# Side-chain replacements in a minibinder against a hemerythrin-like protein

A binder for this site must cover nonpolar and aromatic side chains while accommodating the charges and hydrogen-bonding groups interspersed among them. The site lies on a mostly helical surface of the target, a hemerythrin-like domain-containing protein from the Telluria group.

Target sequence: MQPLPPTSQDQLDQLHEHLFGMIDALLAQPASSFGAAYHRLVAAIEQDFRHEEQWMDSCHCAGAHQHREQHARMQAGLHHAASALEQGNAAPARQAAAALREWLPFHIATQDQHLLLALRRAVAS

Starting binder, 69 residues: MKKKKKYKKALKKFKKLAKKFEKNPDALTPEDLDELDRLIFFLLMYGPDFGDDFDLTILFRKLVKKLAQ

The predicted pose of the binder on its target:
Amino acid sequence: MQPLPPTSQDQLDQLHEHLFGMIDALLAQPASSFGAAYHRLVAAIEQDFRHEEQWMDSCHCAGAHQHREQHARMQAGLHHAASALEQGNAAPARQAAAALREWLPFHIATQDQHLLLALRRAVAS
Amino acid sequence: MKKKKKYKKALKKFKKLAKKFEKNPDALTPEDLDELDRLIFFLLMYGPDFGDDFDLTILFRKLVKKLAQ
């Protein structure tokens, strides 16, 4: 599947709204379905990061290395918690989801906002 | 414990950068923001272990709210 064209604030907002909904639902879930929901959340986060990184490449965004490093750090934390979950220990995954819930707004307000501005400038030229 | 000492150092750094931001949001460099990202991730992952969850969350949400302005 081809990445979405750069520049749509609405598309990014919809992706993020969906992610927040998934995180909130997961954090409220005490049930036996937590593991599957966590893995779906990790997959959705990774897809969001891939779309952003493709957008960074399309506009040669300044600071792309730093933005990719932040994605890699969060992904590493999520995967570490997934390993514990697969061994029957859900506590690290619940903690990682809670951390993601607080981290994602910061990431959006800094790195993703910078990306959106770079995409808008690339389209306007 | 090395982990608890590392956590306290990170929290001190975070509070210093957050205070710098409160005084002048434009004073934070891209390197400062990347350091905040690294500190926030580390602190959020280990905060429950050291009983600082609610205080840290309040500080972080205040920072994010100001950034969104």
């Amino acid at each position: 599947m081809q990445p979405l064209p750069p520049t749509s604030q609405d598309q990014l907002d919809q992706l993020h709204e969906h992610l927040f909904g998934m995180i909130d639902a997961l954090l409220a879930q005490p049930a036996s379905s937590f593991g599957a929901a966590y893995h779906r959340l990790v997959a959705a986060i990774e897809q969001d990061f891939r779309h952003e990184e493709q957008w960074m490449d399309s506009c040669h965004c300044a600071g792309a290395h730093q933005h990719r490093e932040q994605h890699a750090r969060m992904q590493a934390g999520l995967h570490h918690a997934a390993s514990a979950l697969e061994q029957g220990n859900a506590a690290p995954a619940r903690q990682a989801a809670a951390a993601l819930r607080e981290w994602l707004p910061f990431h959006i307000a800094t790195q993703d906002q910078h990306l959106l501005l770079a995409l808008r400038r690339a389209v306007a030229s | 414990m090395k982990k608890k000492k590392k956590y306290k150092k990170a929290l001190k750094k975070f509070k210093k950068l957050a205070k710098k931001f409160e005084k002048n949001p434009d004073a934070l460099t891209p390197e400062d923001l990347d350091e905040l990202d690294r500190l926030i991730f580390f602190l959020l992952m280990y905060g429950p272990d050291f009983g600082d969850d609610f205080d840290l969350t309040i500080l972080f949400r205040k920072l994010v709210k100001k950034l969104a302005q």

All structures and outcomes are computed, so statements about binding describe the quality of a modelled interface and rest on no experiment. In each round, a script makes replacements in the baseline, meaning the best design so far, and the variant is compared with that baseline.

## Round 1: D34S and M45Q

Both replacements fall in binder helix 2. D34 rests against target Q66 and hydrogen-bonds to Q70, while M45 covers target A96 and A99. Predicted binding is far weaker, and neither replacement is kept. The variant has no reliably modelled position on the target. A polar amide may suit the alanine patch poorly, but this round alone cannot separate the two changes.

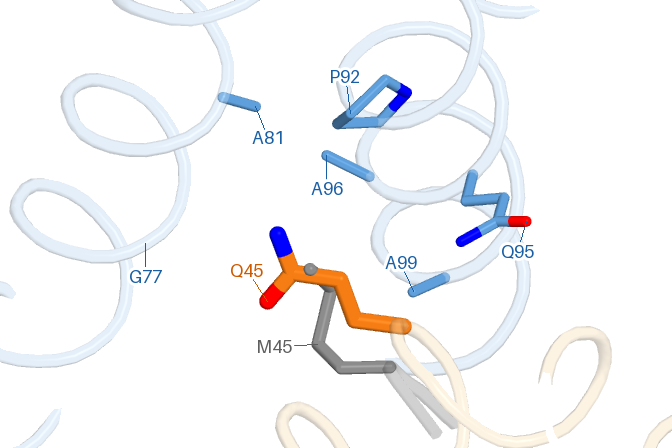
M45Q near target Q95, A96 and A99, with the old side chain in gray, the new one in orange and target residues in blue. Only one of the repeated predictions is pictured each time, with dashes for its possible hydrogen bonds; the text follows the consensus of the predictions, so the two can differ.

## Round 2: D34S

Serine now replaces binder D34, the partner of target Q66 and Q70, with no accompanying change. The variant underperforms in silico and is set aside. S34 keeps a hydrogen bond to Q70 but loses the packing against Q66, which may explain the decline. The larger drop in round 1 suggests that M45Q adds a penalty of its own.

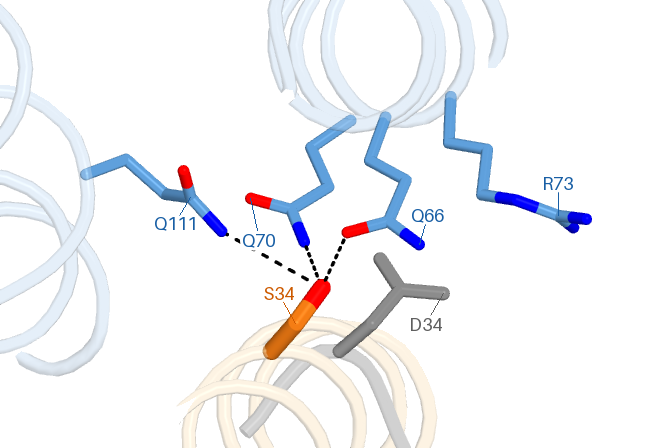
D34S beside target Q66, Q70, R73 and Q111.

## Round 3: M45V and R61K

Binder M45 lies over target A96 and A99, and R61, in helix 3, forms a salt bridge with target E102. With valine and lysine in their places, predicted binding is much weaker, so the starting design remains the baseline. No dependable complex emerges. Valine is shorter than methionine and less favorable in helices, and lysine has less hydrogen-bonding capacity than arginine. Either difference could matter.

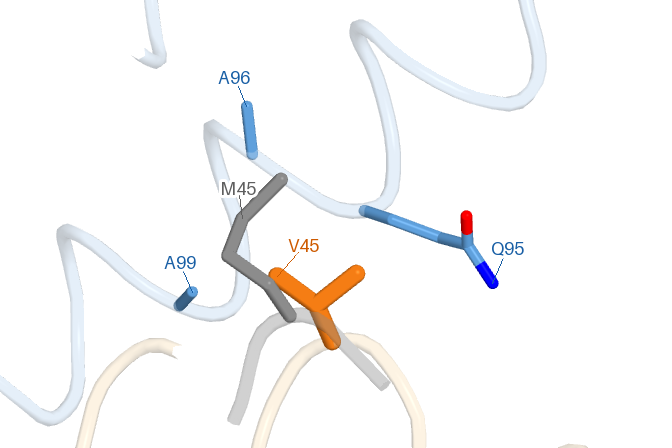
M45V facing target Q95, A96 and A99.

## Round 4: L36E and Y46F

In binder helix 2, L36 touches the ring of target F106, whereas Y46 has no persistent partner on the target. The pair underperforms by a wide margin in silico and is discarded. The binding geometry is uncertain. Placing a carboxylate against a nonpolar ring is a plausible cost, although an effect of removing the tyrosine hydroxyl cannot be excluded.

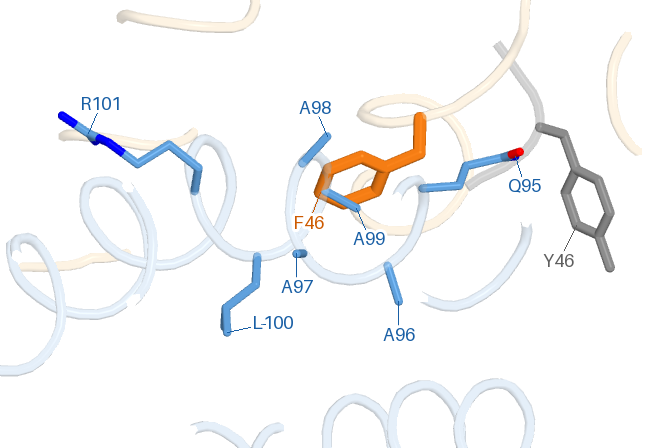
Y46F, with the variant superimposed on the earlier pose, near target residues Q95 through R101.

## Round 5: P30R and D37E

Binder P30, early in helix 2, only grazes target Q66. D37 sits against target Q70, W103 and F106, with a hydrogen bond to W103 and a salt bridge to R73. Predicted binding is stronger, and both replacements enter the baseline.

R30 lies against target H114 and hydrogen-bonds to it. E37 gives up the salt bridge but retains the other contacts, adding packing against target H107 and hydrogen bonds to H107 and Q111. Binder D34 now bonds to Q70 through backbone and also bonds to Q111, and binder F41 gains contact with target A96. The extra methylene of glutamate probably brings new polar partners within reach, though the gain cannot be assigned to either replacement alone.

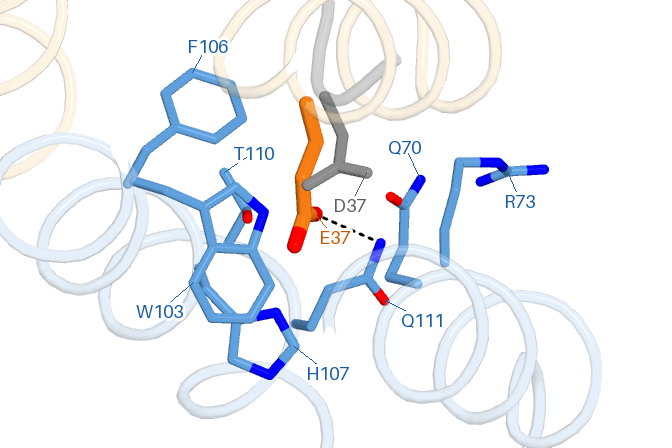
D37E among target Q70, R73, W103, F106, H107 and Q111.

## Round 6: R30E and R61E

Two binder arginines undergo charge reversal: R30, which engages target H114, and R61, which lies against target E102 in a salt bridge. The result is weaker predicted binding, and both arginines stay. E30 makes only marginal contact with H114, and E61 puts a negative charge close to E102. Binder D34 regains its earlier hydrogen bond to target Q70, which apparently fails to offset the lost contacts and likely repulsion.

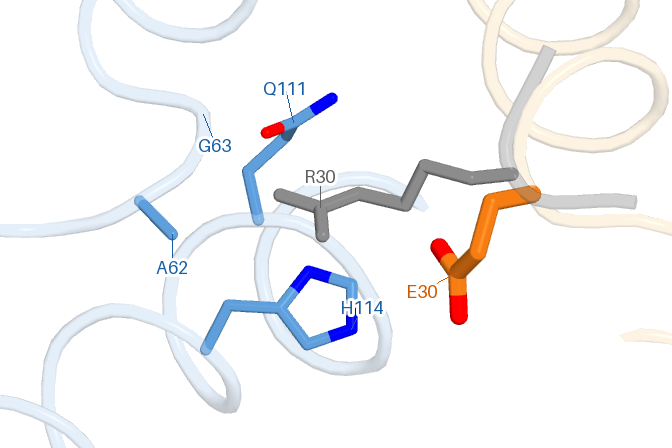
R30E near target A62, G63, Q111 and H114.

## Round 7: E37W and R61Y

Aromatic residues replace binder E37, which hydrogen-bonds to target W103, H107 and Q111, and binder R61, the partner of target E102. In silico, this variant falls far short of the baseline and is dropped. It cannot be placed on the target with confidence. Tryptophan may be too bulky for the space around position 37, and tyrosine cannot supply the positive charge of the salt bridge.

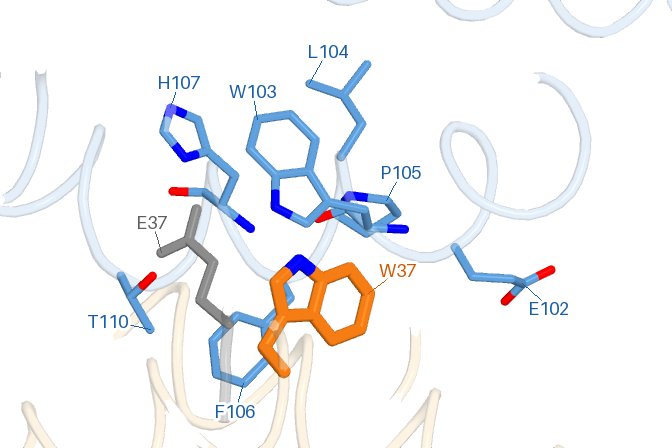
E37W, with the variant overlaid on the earlier pose, beside target W103, F106 and H107.

## Round 8: E37Y

This replacement affects only binder E37, which nestles among target Q70, W103, F106 and H107 and also bonds to Q111. Predicted binding is far weaker, so glutamate is retained. Although no trustworthy pose is available, the loss traces to a single position. A large, neutral phenol probably cannot reproduce the hydrogen bonds that a compact carboxylate accepts there.

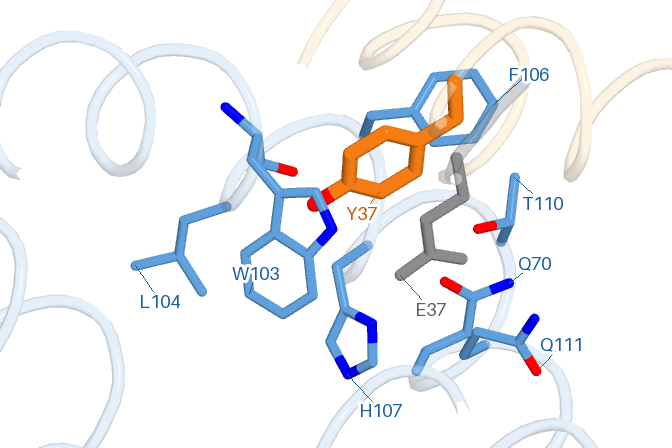
E37Y, with the variant superimposed on the earlier pose, among target Q70, W103, F106, H107 and Q111.

## Round 9: P25K and D34S

Binder P25 occupies a loop and has no lasting target contact. D34 touches target Q66, hydrogen-bonds to Q111 and has a backbone hydrogen bond with Q70. The variant outperforms the baseline in silico, and both replacements are carried forward.

S34 preserves those contacts and adds a hydrogen bond to Q66, while K25 finds no steady partner. Binder F41 shifts from target G77 to R73, L44 gains target W103, and M45 gains G77. W103 in turn loses its hydrogen bond with binder E37 and its contact with I40. The contrast with round 2 may mean that serine fits better once R30 and E37 are present, but an indirect contribution from P25K is also possible.

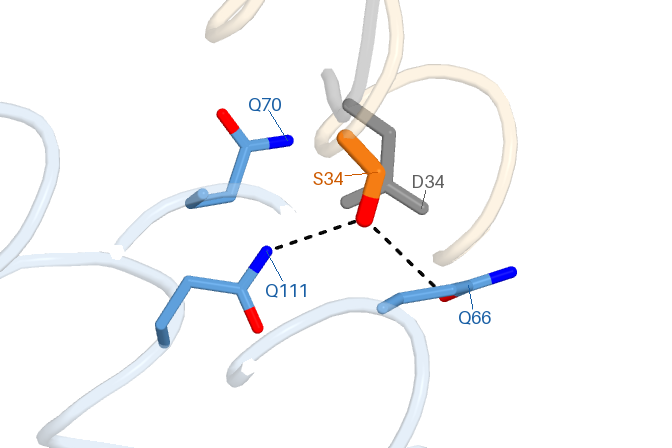
D34S with target Q66, Q70 and Q111.

## Round 10: A68R

Binder A68, near the end of helix 3, makes no consistent contact with the target. Arginine here gives stronger predicted binding and joins the baseline. R68 forms a salt bridge with target D13. The long, cationic side chain probably helps by reaching a carboxylate inaccessible to alanine, extending the interface while leaving existing contacts intact.

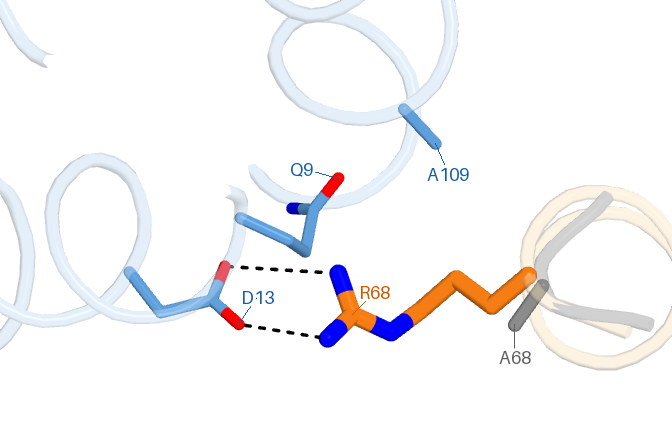
A68R near target Q9, D13 and A109.

## Round 11: L28V and L63M

Binder L28 is a loop residue without a regular target partner, and L63, in helix 3, leans on target F106. Predicted binding is essentially unchanged, and the baseline stands. V28 likewise has no steady contact, M63 still meets F106, and binder L33 settles against target T110. Methionine appears to provide much the same nonpolar cover as leucine.

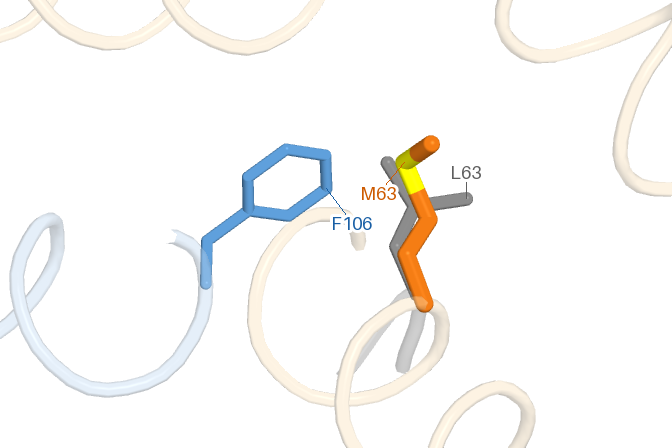
L63M beside target F106.

## Round 12: L33N and F41E

In binder helix 2, L33 brushes target F106 and T110, while F41 lies across target R73 and M74. The variant underperforms heavily in silico and is not adopted. N33 only skims F106. E41 still touches R73, without forming a salt bridge, and loses M74, which binder M45 now contacts. This patch may favor a broad nonpolar surface over a complementary charge, although L33N could share responsibility.

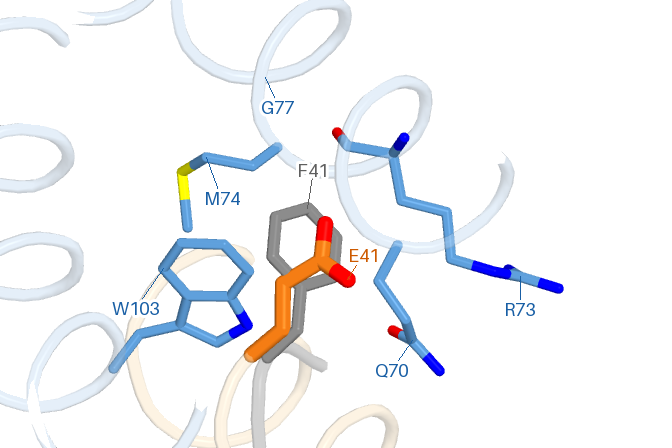
F41E near target Q70, R73, M74, G77 and W103.

## Round 13: M45K

Binder M45 covers target G77, A96 and A99 and has a backbone hydrogen bond with Q95. Lysine weakens predicted binding, so methionine stays. K45 makes only glancing contact with target G77, H80, Q95 and A99. Several neighboring contacts revert to their arrangement before round 9, and binder S34 loses its hydrogen bond to target Q66. The glycine and alanine surface probably offers nothing to compensate for burying a polar group, a reading consistent with M45Q.

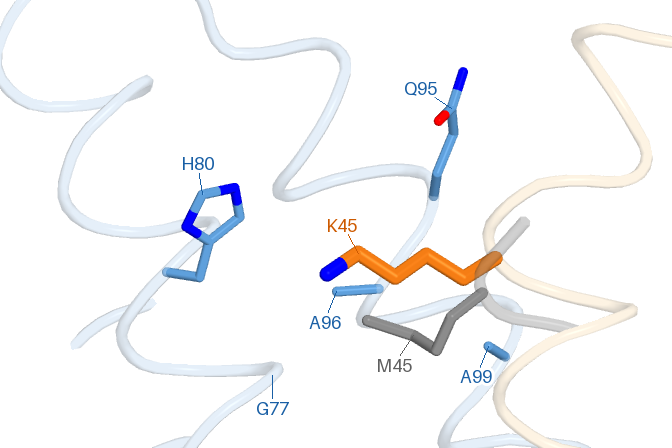
M45K among target G77, H80, Q95, A96 and A99.

## Round 14: D49N

Binder D49, in helix 2, has no stable target contact, and asparagine removes its charge while preserving its size. The two designs perform about equally in silico, and D49 is retained. N49 also lacks a partner, which may explain why the charge matters little. A backbone hydrogen bond appears between binder L44 and target Q95 without evident benefit.

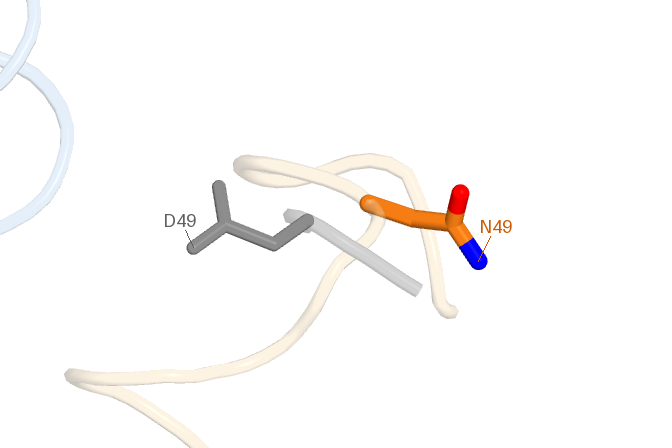
D49N, with the old binder overlaid on the new pose and no target residue near enough to be drawn.

## Round 15: E37R and T57H

Binder E37 hydrogen-bonds to target H107 and Q111, and T57, in helix 3, rests on target E102. Predicted binding drops sharply, and both replacements are rejected. The modelled complex is too uncertain for contacts to be read. Arginine is larger than glutamate and donates hydrogen bonds instead of accepting them, so it plausibly disrupts this network. The contribution of T57H is unresolved.

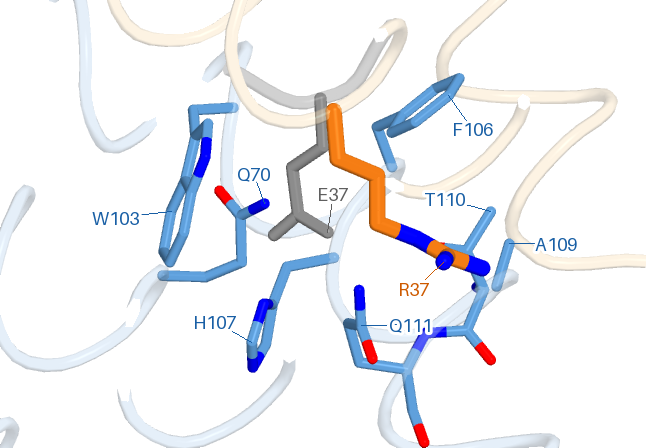
E37R, with the variant placed on the earlier pose, near target Q70, W103, F106, H107 and Q111.

## Round 16: E37Y and F41V

These binder positions lie one turn apart on helix 2. E37 contacts target Q70, W103, F106, H107 and Q111, and F41 covers target R73 and M74. The baseline holds, as the variant greatly underperforms in silico.

Y37 touches only Q70 and F106 and makes no hydrogen bonds to the target, while V41 keeps only R73. Binder R30 loses its packing against target H114, and S34 loses its bonds to Q70 and Q111. Binder F60 newly meets target E102, W103 and F106. The pattern suggests a shifted interface whose added packing cannot make up for the contacts lost.

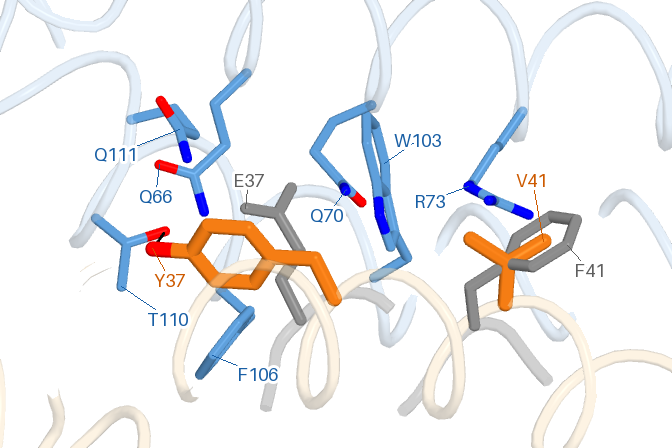
E37Y and F41V with target Q70, R73, W103, F106 and Q111.

## Round 17: E31D

Binder E31, early in helix 2, has only a faint contact with target Q66. Shortening it to aspartate leaves predicted binding about the same, and the replacement is not kept. D31 does hydrogen-bond to Q66. At the interface edge, such a bond may do little more than replace one with water.

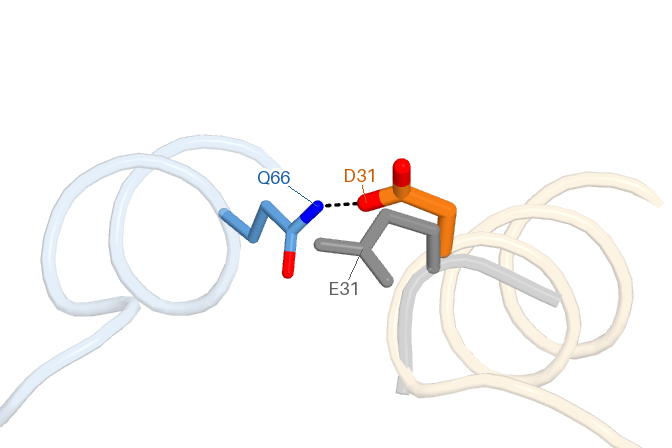
E31D beside target Q66.

## Round 18: L33I

Binder L33, in light contact with target F106 and T110, becomes its β-branched isomer. The variant is level with the baseline in silico, and leucine remains. I33 sits more firmly against T110 but no longer brushes F106, an exchange that appears roughly neutral.

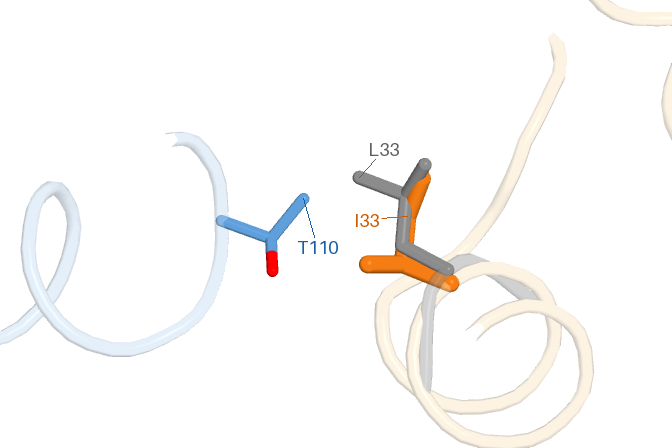
L33I next to target T110.

## The resulting design and the preferences of the site

The best design is the baseline established in round 10, which carries P25K, P30R, D34S, E37 in place of D37, and A68R. Its predicted binding is far stronger than that of the starting design, and its interface is modelled with confidence.

Final sequence: MKKKKKYKKALKKFKKLAKKFEKNKDALTREDLSELERLIFFLLMYGPDFGDDFDLTILFRKLVKKLRQ

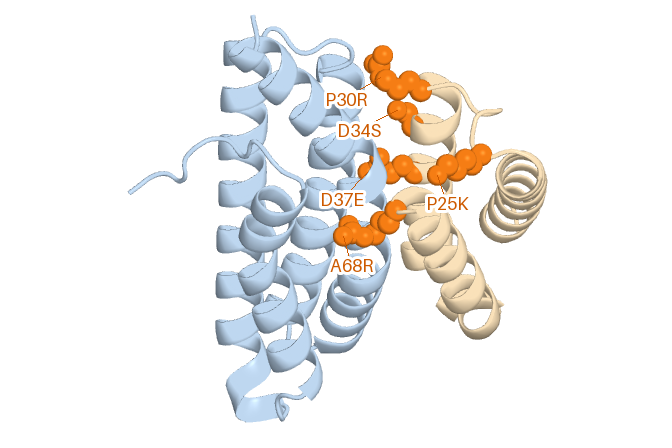
The whole final complex, with the target in pale blue, the binder in pale orange and side chains that differ from the start as orange spheres.

The predictions favor a nonpolar face built from binder helices 2 and 3. L36, I40, L63, V64 and L67 surround target F106, and L44 meets target A99, E102 and W103. Phenylalanine is favored at binder position 41, over target R73 and M74, and methionine at 45, over target G77, A96 and A99. Conservative nonpolar replacements at binder positions 33 and 63 are tolerated.

Among the polar contacts, the predictions favor glutamate at binder position 37, hydrogen-bonded to target H107 and Q111. Serine at 34 links target Q66, Q70 and Q111, although it appears in an improved design only alongside K25, R30 and E37. Arginines complete the interface, with binder R30 against target H114, R61 paired with target E102, and R68 paired with target D13. Of these three, only R68 is tested in isolation.

The clearest replacements to avoid are tyrosine at binder position 37 and lysine at 45, each of which weakens predicted binding by itself. Paired replacements argue less directly against other bulky or cationic residues at 37, glutamine or valine at 45, carboxylates at 30, 36 and 41, and loss of the ring at 41 or the arginine at 61.